The target is the NadR/Ttd14 AAA domain-containing protein from Chlorobiales.

Target sequence: MATQKIIITGGPGSGKSTLLEALKRKGYTCYDEVSRRLIKQEAERQSGILPWDNLPAFAEMVFSEMLAQHNEAEQKPGTCFFDRALPDVLGYLKNSNLPTPARYIDVINRCSYERNAFILPPWSEIFVQDSERPQTFHESVSLYHSLFDAYSEQGFRLWKVPFGTIDERIAFVEDVLEAMIEANSVPSLPK

Starting minibinder: MDIKIDFDSEKALEVAKEMFKENRKFVVEKLVRGLAGVSEENIERLVDKDPRKALKVLYGLADNLDPESEDGYELYEFFKKFKEELEK

Computed backbone of the complex, before any changes:
């Protein structure tokens, strides 16, 4: 009956999109990252609420959508994954040296995300060799640290997903999840 | 981590059972510290009921930790010995 709400986070150049797509193909419910759609929506509205123009206002919109995703997931049994979640908003604000509204922390504290969450670190062997812009890798590392700090401050245990094939990365995630399920389940009686 | 293990082999399972028996307190403590929101009693159950899963997660902890940290060094030494036993 319990719903496991699992967060997967990470900066660009980490393989996060590939991992989330593979989890979807295995049949997991996954809640998509919301920023791209909101950017398109606000650009069409000409609202001025875009991350490069007004990050605090954009963050509020992202926060609202992610909270809706959390609440939708709460209504369903089973395991689901979030492609980023509410604590990411804290990380992005922190990365931009902006203050975090106290309300955001209060809301996150009332959420029921699984405390074991996953972060994909920047992948230097691939990212550095494939990138023509050292600044892009530096930005990915900066965001990674801001995300890691934001999640840790909110009491999450972030698991760095090891580099490897997509199958190895999926296996890592599933092994941690299954161990949490087994460790938290009531011992079953022999049938 | 540089130590590669075929977790699906029957030999790996046999070595895991032996080493978990000999190092039970160590294994349980590392897993309790590494997994948020789990109790020692529940981890002991995991180790007893599914040692292959416990081995995989313990390896994941080793891979996640700073190898210069106390926990990282101790887990590295554990898996170094595990690999030696596996190759006997």
């Amino acid at each position: 009956m319990a719903t496991q709400k699992i967060i997967i986070t990470g900066g660009p150049g980490s393989g996060k999109s590939t991992l989330l797509e593979a989890l979807k193909r295995k049949g997991y419910t996954c809640y998509d990252e919301v920023s791209r759609r909101l950017i398109k929506q606000e650009a069409e509205r000409q609202s001025g609420i875009l991350p490069w123009d007004n990050l605090p206002a954009f963050a509020e919109m992202v926060f609202s959508e992610m909270l809706a995703q959390h609440n939708e997931a709460e209504q369903k049994p089973g395991t689901c994954f979030f492609d980023r979640a509410l604590p990411d908003v804290l990380g992005y604000l922190k990365n931009s040296n902006l203050p975090t509204p106290a309300r955001y922390i209060d809301v996150i504290n009332r959420c029921s995300y699984e405390r074991n969450a996953f972060i994909l670190p920047p992948w230097s062997e691939i990212f550095v060799q494939d990138s023509e812009r050292p600044q892009t890798f530096h930005e990915s590392v900066s965001l990674y640290h801001s995300l890691f700090d934001a999640y840790s401050e909110q009491g999450f245990r972030l698991w760095k997903v090891p580099f490897g094939t997509i199958d190895e990365r999926i296996a890592f995630v599933e092994d941690v999840l299954e161990a949490m399920i087994e460790a938290n389940s009531v011992p079953s009686l022999p049938k | 981590m540089d130590i590669k293990i075929d977790f699906d082999s029957e030999k790996a399972l046999e070595v895991a059972k032996e080493m978990f028996k000999e190092n039970r307190k160590f294994v349980v403590e590392k897993l309790v510290r590494g997994l948020a929101g789990v109790s020692e009693e529940n981890i002991e159950r995991l180790v007893d009921k599914d040692p292959r899963k416990a081995l995989k997660v313990l390896y994941g902890l080793a891979d996640n930790l700073d190898p210069e940290s106390e926990d990282g060094y101790e887990l590295y030494e554990f898996f170094k010995k595990f690999k030696e036993e596996l190759e006997k």

All structures and effects on binding described here are computed predictions, not measurements.

## Trial 1: L61I

L61I is predicted to weaken binding relative to the starting design. L61, in the binder's third helix, rests against target W159, and with isoleucine the model finds no reliable placement for the binder. The two residues are the same size, so shape may matter here, or isoleucine's branching near the backbone may suit the helix less well.

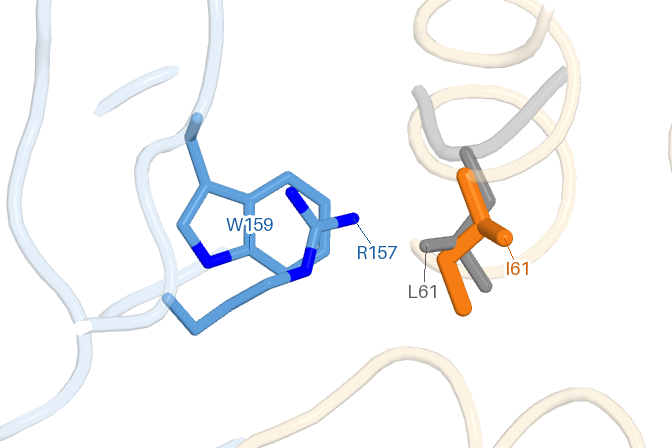
L61I beside target R157 and W159, with the old side chain gray, the new one orange and target residues blue. These views use one predicted model apiece and draw its polar contacts as dashes; the discussion ignores those that don't recur across predictions.

## Trial 2: R45W

With R45W, the design is less likely to bind, by the model. R45, in the binder's second helix, hydrogen-bonds to the backbone of target A183 and S185 and lies against P187. A rigid indole probably cannot reproduce those bonds, and the variant's docking is uncertain.

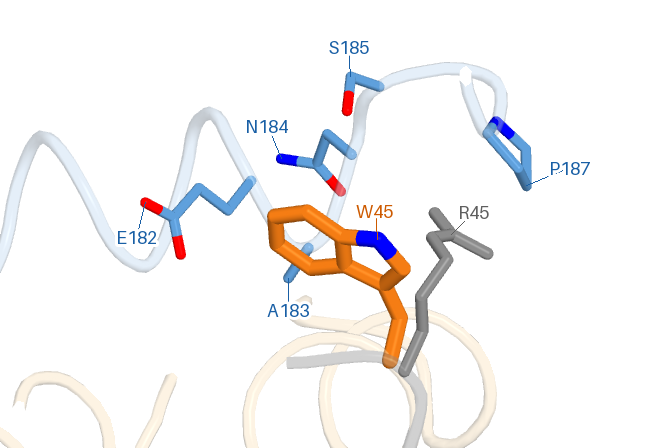
R45W laid onto the earlier design's pose, with target E182, A183, N184, S185 and P187.

## Trial 3: D63L/N64H

The pair D63L/N64H is expected to reduce affinity. Binder D63 only grazes target P162, whereas binder N64 contacts target W159 and K160 and hydrogen-bonds to the K160 backbone. Position 64 has more to lose, but with two mutations and no dependable complex, neither can be blamed alone.

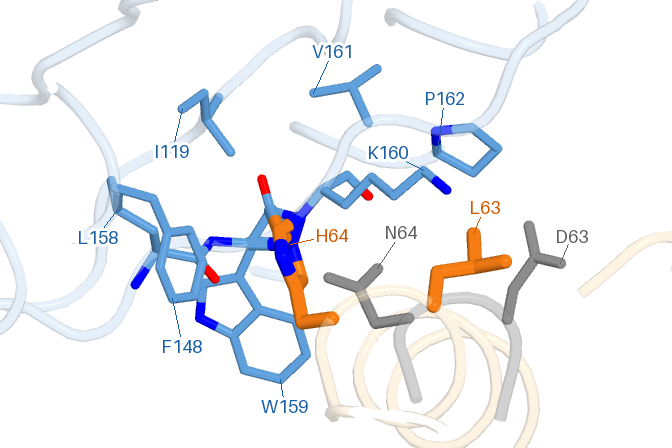
D63L/N64H with nearby target residues, including W159, K160 and P162.

## Trial 4: A36G

A36G is predicted to weaken binding. In the loop after the binder's first helix, A36 touches target R115 while its backbone hydrogen-bonds to target N116. Glycine removes the methyl group and may loosen the loop, which could explain why no convincing binding mode emerges.

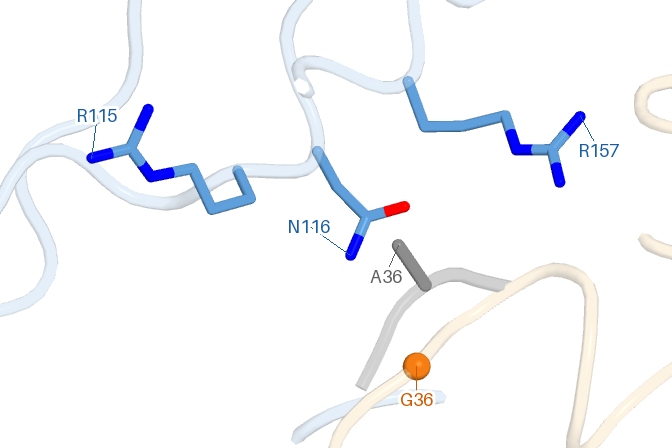
A36G with target R115, N116 and R157.

## Trial 5: R45K/L61A

Lower affinity is expected for R45K/L61A, and the model cannot place the binder with confidence. Lysine offers fewer hydrogen-bonding groups than arginine to the target backbone at A183 and S185, and alanine lacks most of the side chain that meets target W159. Either loss could be responsible.

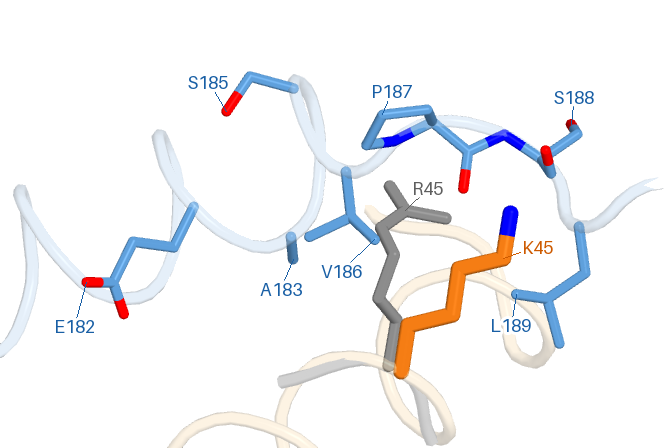
R45K with nearby target residues, including A183, S185 and P187.

## Trial 6: K88Q

K88Q leaves predicted binding about the same and is not kept. At the binder's C terminus, neither side chain makes a lasting contact with the target. Elsewhere, binder V38 picks up target M180 and binder D50 stops packing against target E182, with no evident net effect.

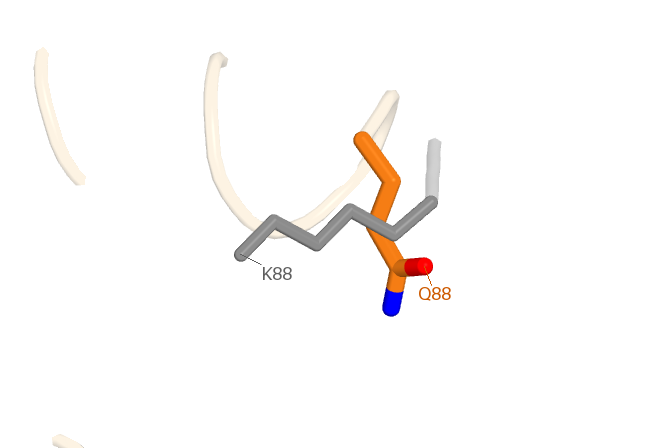
K88Q, with no target residue near enough to be drawn.

## Trial 7: A36D

By the model, A36D makes binding less likely. Aspartate might seem a natural partner for target R115, which the alanine touches, yet no trustworthy arrangement results. Taken with A36G, this suggests that the position benefits more from nonpolar contact than from an opposite charge.

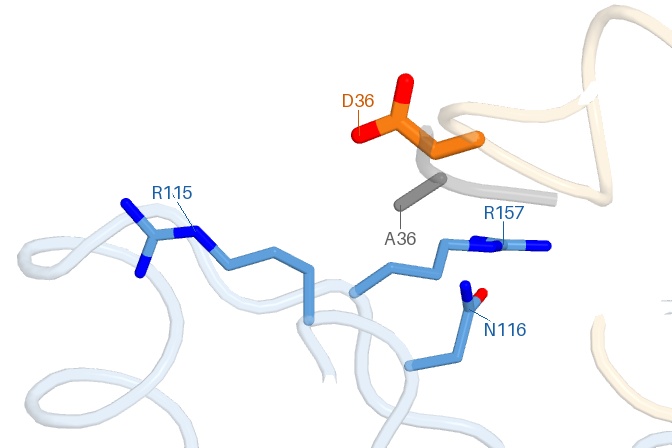
A36D with target R115, N116 and R157.

## Trial 8: K56N

K56N is expected to reduce affinity, so the starting design remains the best so far. Binder K56 lies against target D175, and without it the docking becomes uncertain. Asparagine is shorter, uncharged and less suited to a helix, any of which might matter opposite this acidic residue.

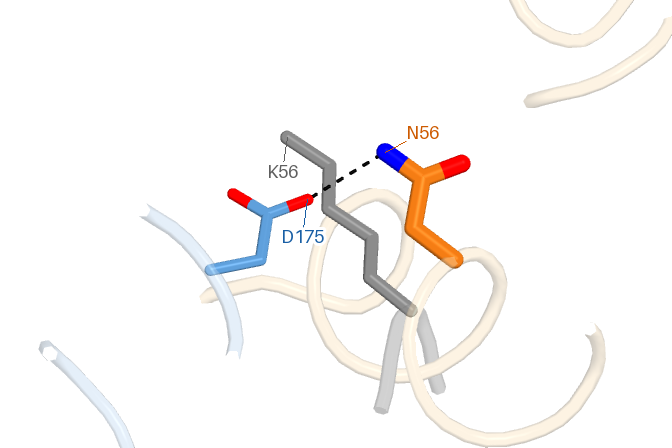
K56N with target D175.

## Trial 9: G60A

G60A is predicted to strengthen binding greatly and is carried forward. Binder G60 hardly reaches target W159 and F172, whereas alanine sets its methyl group against F172. It probably fills a small hydrophobic gap, and replacing glycine may also steady the third helix.

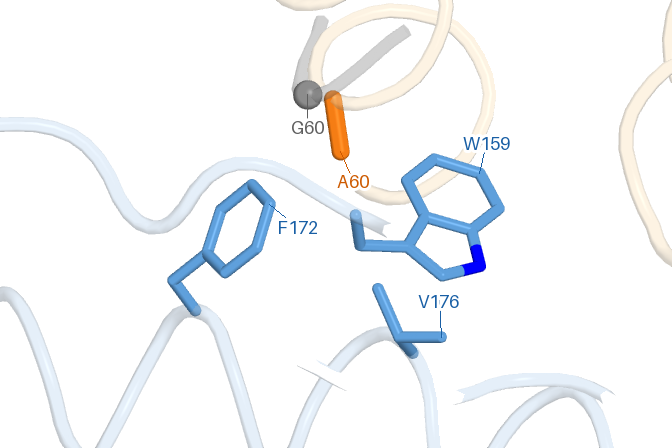
G60A with target W159, F172 and V176.

## Trial 10: G34K

Added to the G60A design, G34K is expected to reduce affinity sharply. G34 ends the binder's first helix and hydrogen-bonds through its backbone to target R157, while the lysine variant has no well-defined bound position. There may be little room for a side chain, or the turn may need a backbone shape that favors glycine.

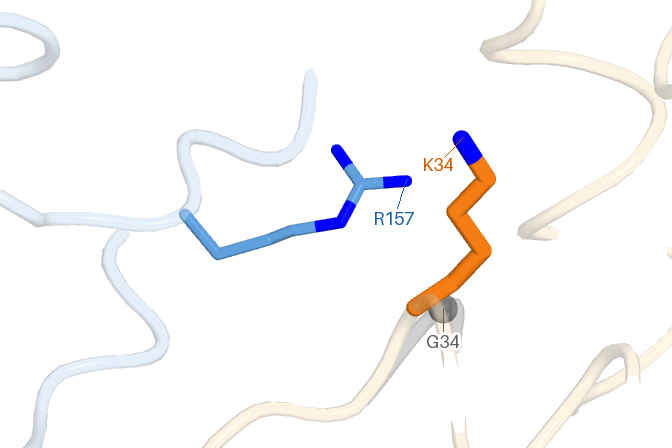
G34K laid onto the earlier design's pose, with target R157.

## Trial 11: N64S

N64S makes the design far more likely to bind, by the model, and joins G60A in the best design so far. Serine keeps the contact with target W159 and the hydrogen bond to the K160 backbone, and its other packing contact shifts from target K160 to F172. Binder D63 now settles against target P162, and binder D50 is no longer close to the like-charged target E182. The smaller side chain plausibly lets the helix seat better.

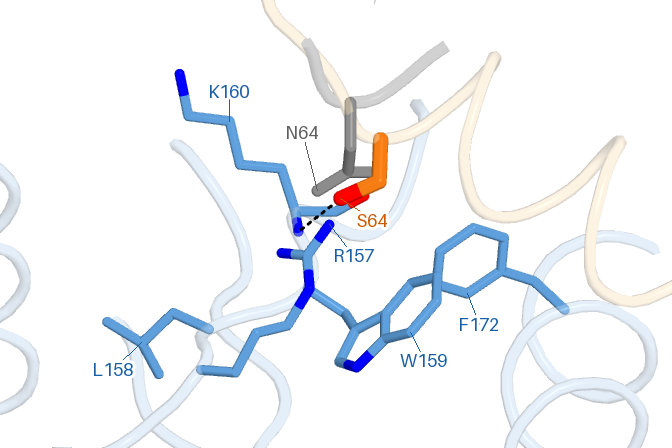
N64S with nearby target residues, including W159, K160 and F172.

## Trial 12: A36L/D63L

Together, A36L/D63L are expected to enhance affinity, and both are kept. Binder L36 retains the contact with target R115 and the backbone bond to N116, and also reaches target R157. Binder L63 meets target P162 as aspartate does, but offers the proline ring a nonpolar partner.

The backbones of binder R33 and G37 gain hydrogen bonds to target R157 and S185, respectively. Meanwhile, binder N42 loses its bond to target A183, and binder R45 lets go of target S185 and P187. Either leucine could supply the gain. D63L's presence here casts suspicion on N64H in trial 3, although the backgrounds differ.

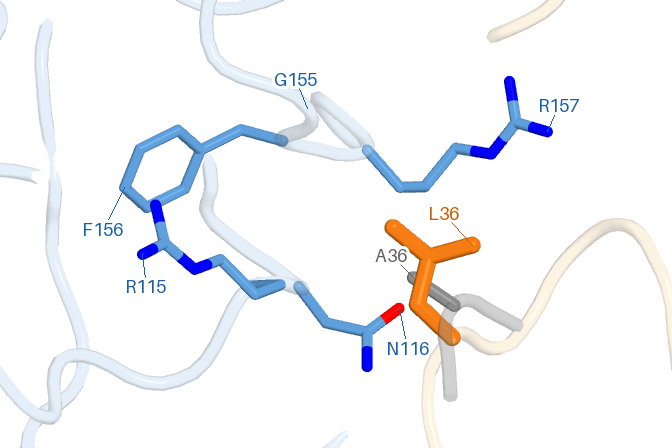
A36L with nearby target residues, including R115, N116 and R157.

## Trial 13: R33K

Predicted affinity is essentially unchanged by R33K, so arginine stays. The backbone of binder R33 hydrogen-bonds to target R157, whereas lysine only brushes that residue. This bond apparently contributes little.

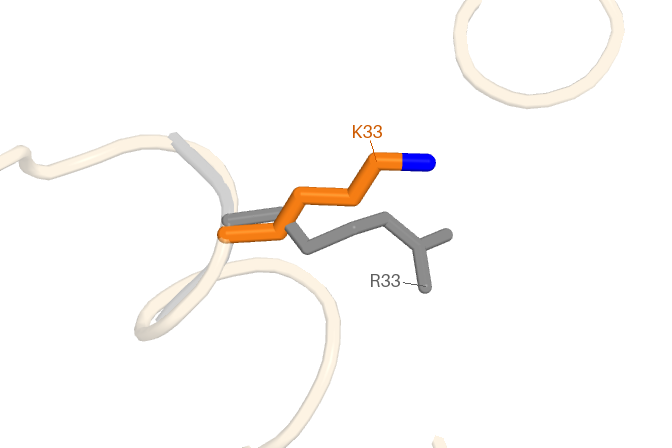
R33K, with no target residue near enough to be drawn.

## Trial 14: G34V/L61W

G34V/L61W is predicted to weaken binding greatly. Binder V34 keeps the backbone bond to target R157 and adds a contact with target W159, which binder W61 also touches. However, binder L36 loses target R115 and binder G37 loses its bonds to target S185, while the second helix regains contacts with target E182 and A183. Extra bulk around W159 may displace the binder's loop, though the two mutations cannot be separated.

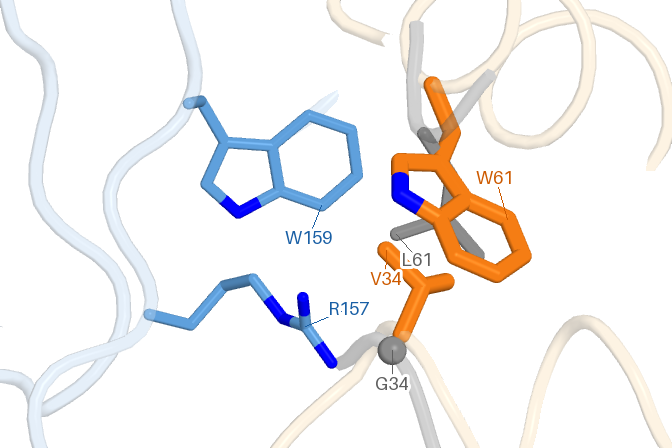
G34V/L61W with target R157 and W159.

## Trial 15: G37Y/L63E

With G37Y/L63E, the model finds binding far less likely. Binder Y37 leans on target R115 and gives up glycine's backbone bonds to target S185. Binder S39 loses its hold on target A183 and S185, where binder N42 gains hydrogen bonds, and the bond to target N116 moves from binder L36 to L35. Binder E63 loses leucine's contact with target P162 and only skims K160. The cost could come from the rearranged loop, the lost nonpolar contact or both.

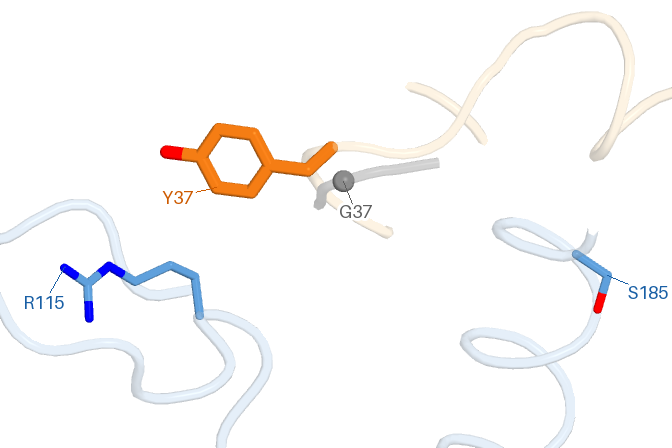
G37Y with target R115 and S185.

## The overall best design

The best design comes from trial 12 and carries A36L/G60A/D63L/N64S. It is predicted to bind far more strongly than the start, with a confidently modelled interface.

Final sequence: MDIKIDFDSEKALEVAKEMFKENRKFVVEKLVRGLLGVSEENIERLVDKDPRKALKVLYALALSLDPESEDGYELYEFFKKFKEELEK

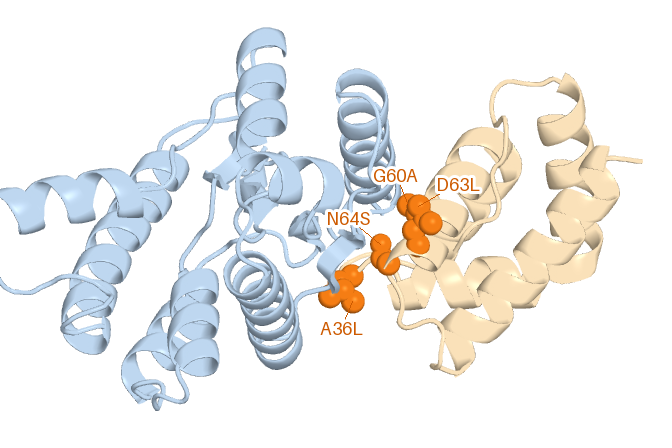
The whole final complex, with the target pale blue, the binder pale orange and the side chains that differ from the start as orange spheres.

## What this target wants from a binder

The predictions favor a binder helix fitted closely against target W159 and F172. The two largest gains come from small side chains there: alanine at binder position 60, and serine at 64, which preserves the hydrogen bond to the target K160 backbone. Binder L35, V57 and L61 add nonpolar cover for W159, binder L63 meets target P162, and binder K53 forms salt bridges with target E178 and E182.

The other anchor is binder residues 34 to 39, whose backbone hydrogen-bonds to target R157, N116, S185 and A183. Here the predictions favor glycine at 34 and a nonpolar side chain at 36. Glycine at 37 and the leucines at 36 and 63 also look suitable, though that evidence comes only from paired mutations.

In the binder, the predictions argue against lysine at 34, glycine or aspartate at 36, and added bulk at 34 and 61 together. Isoleucine at 61, tryptophan at 45 and asparagine at 56 are also disfavored, at least in the starting design.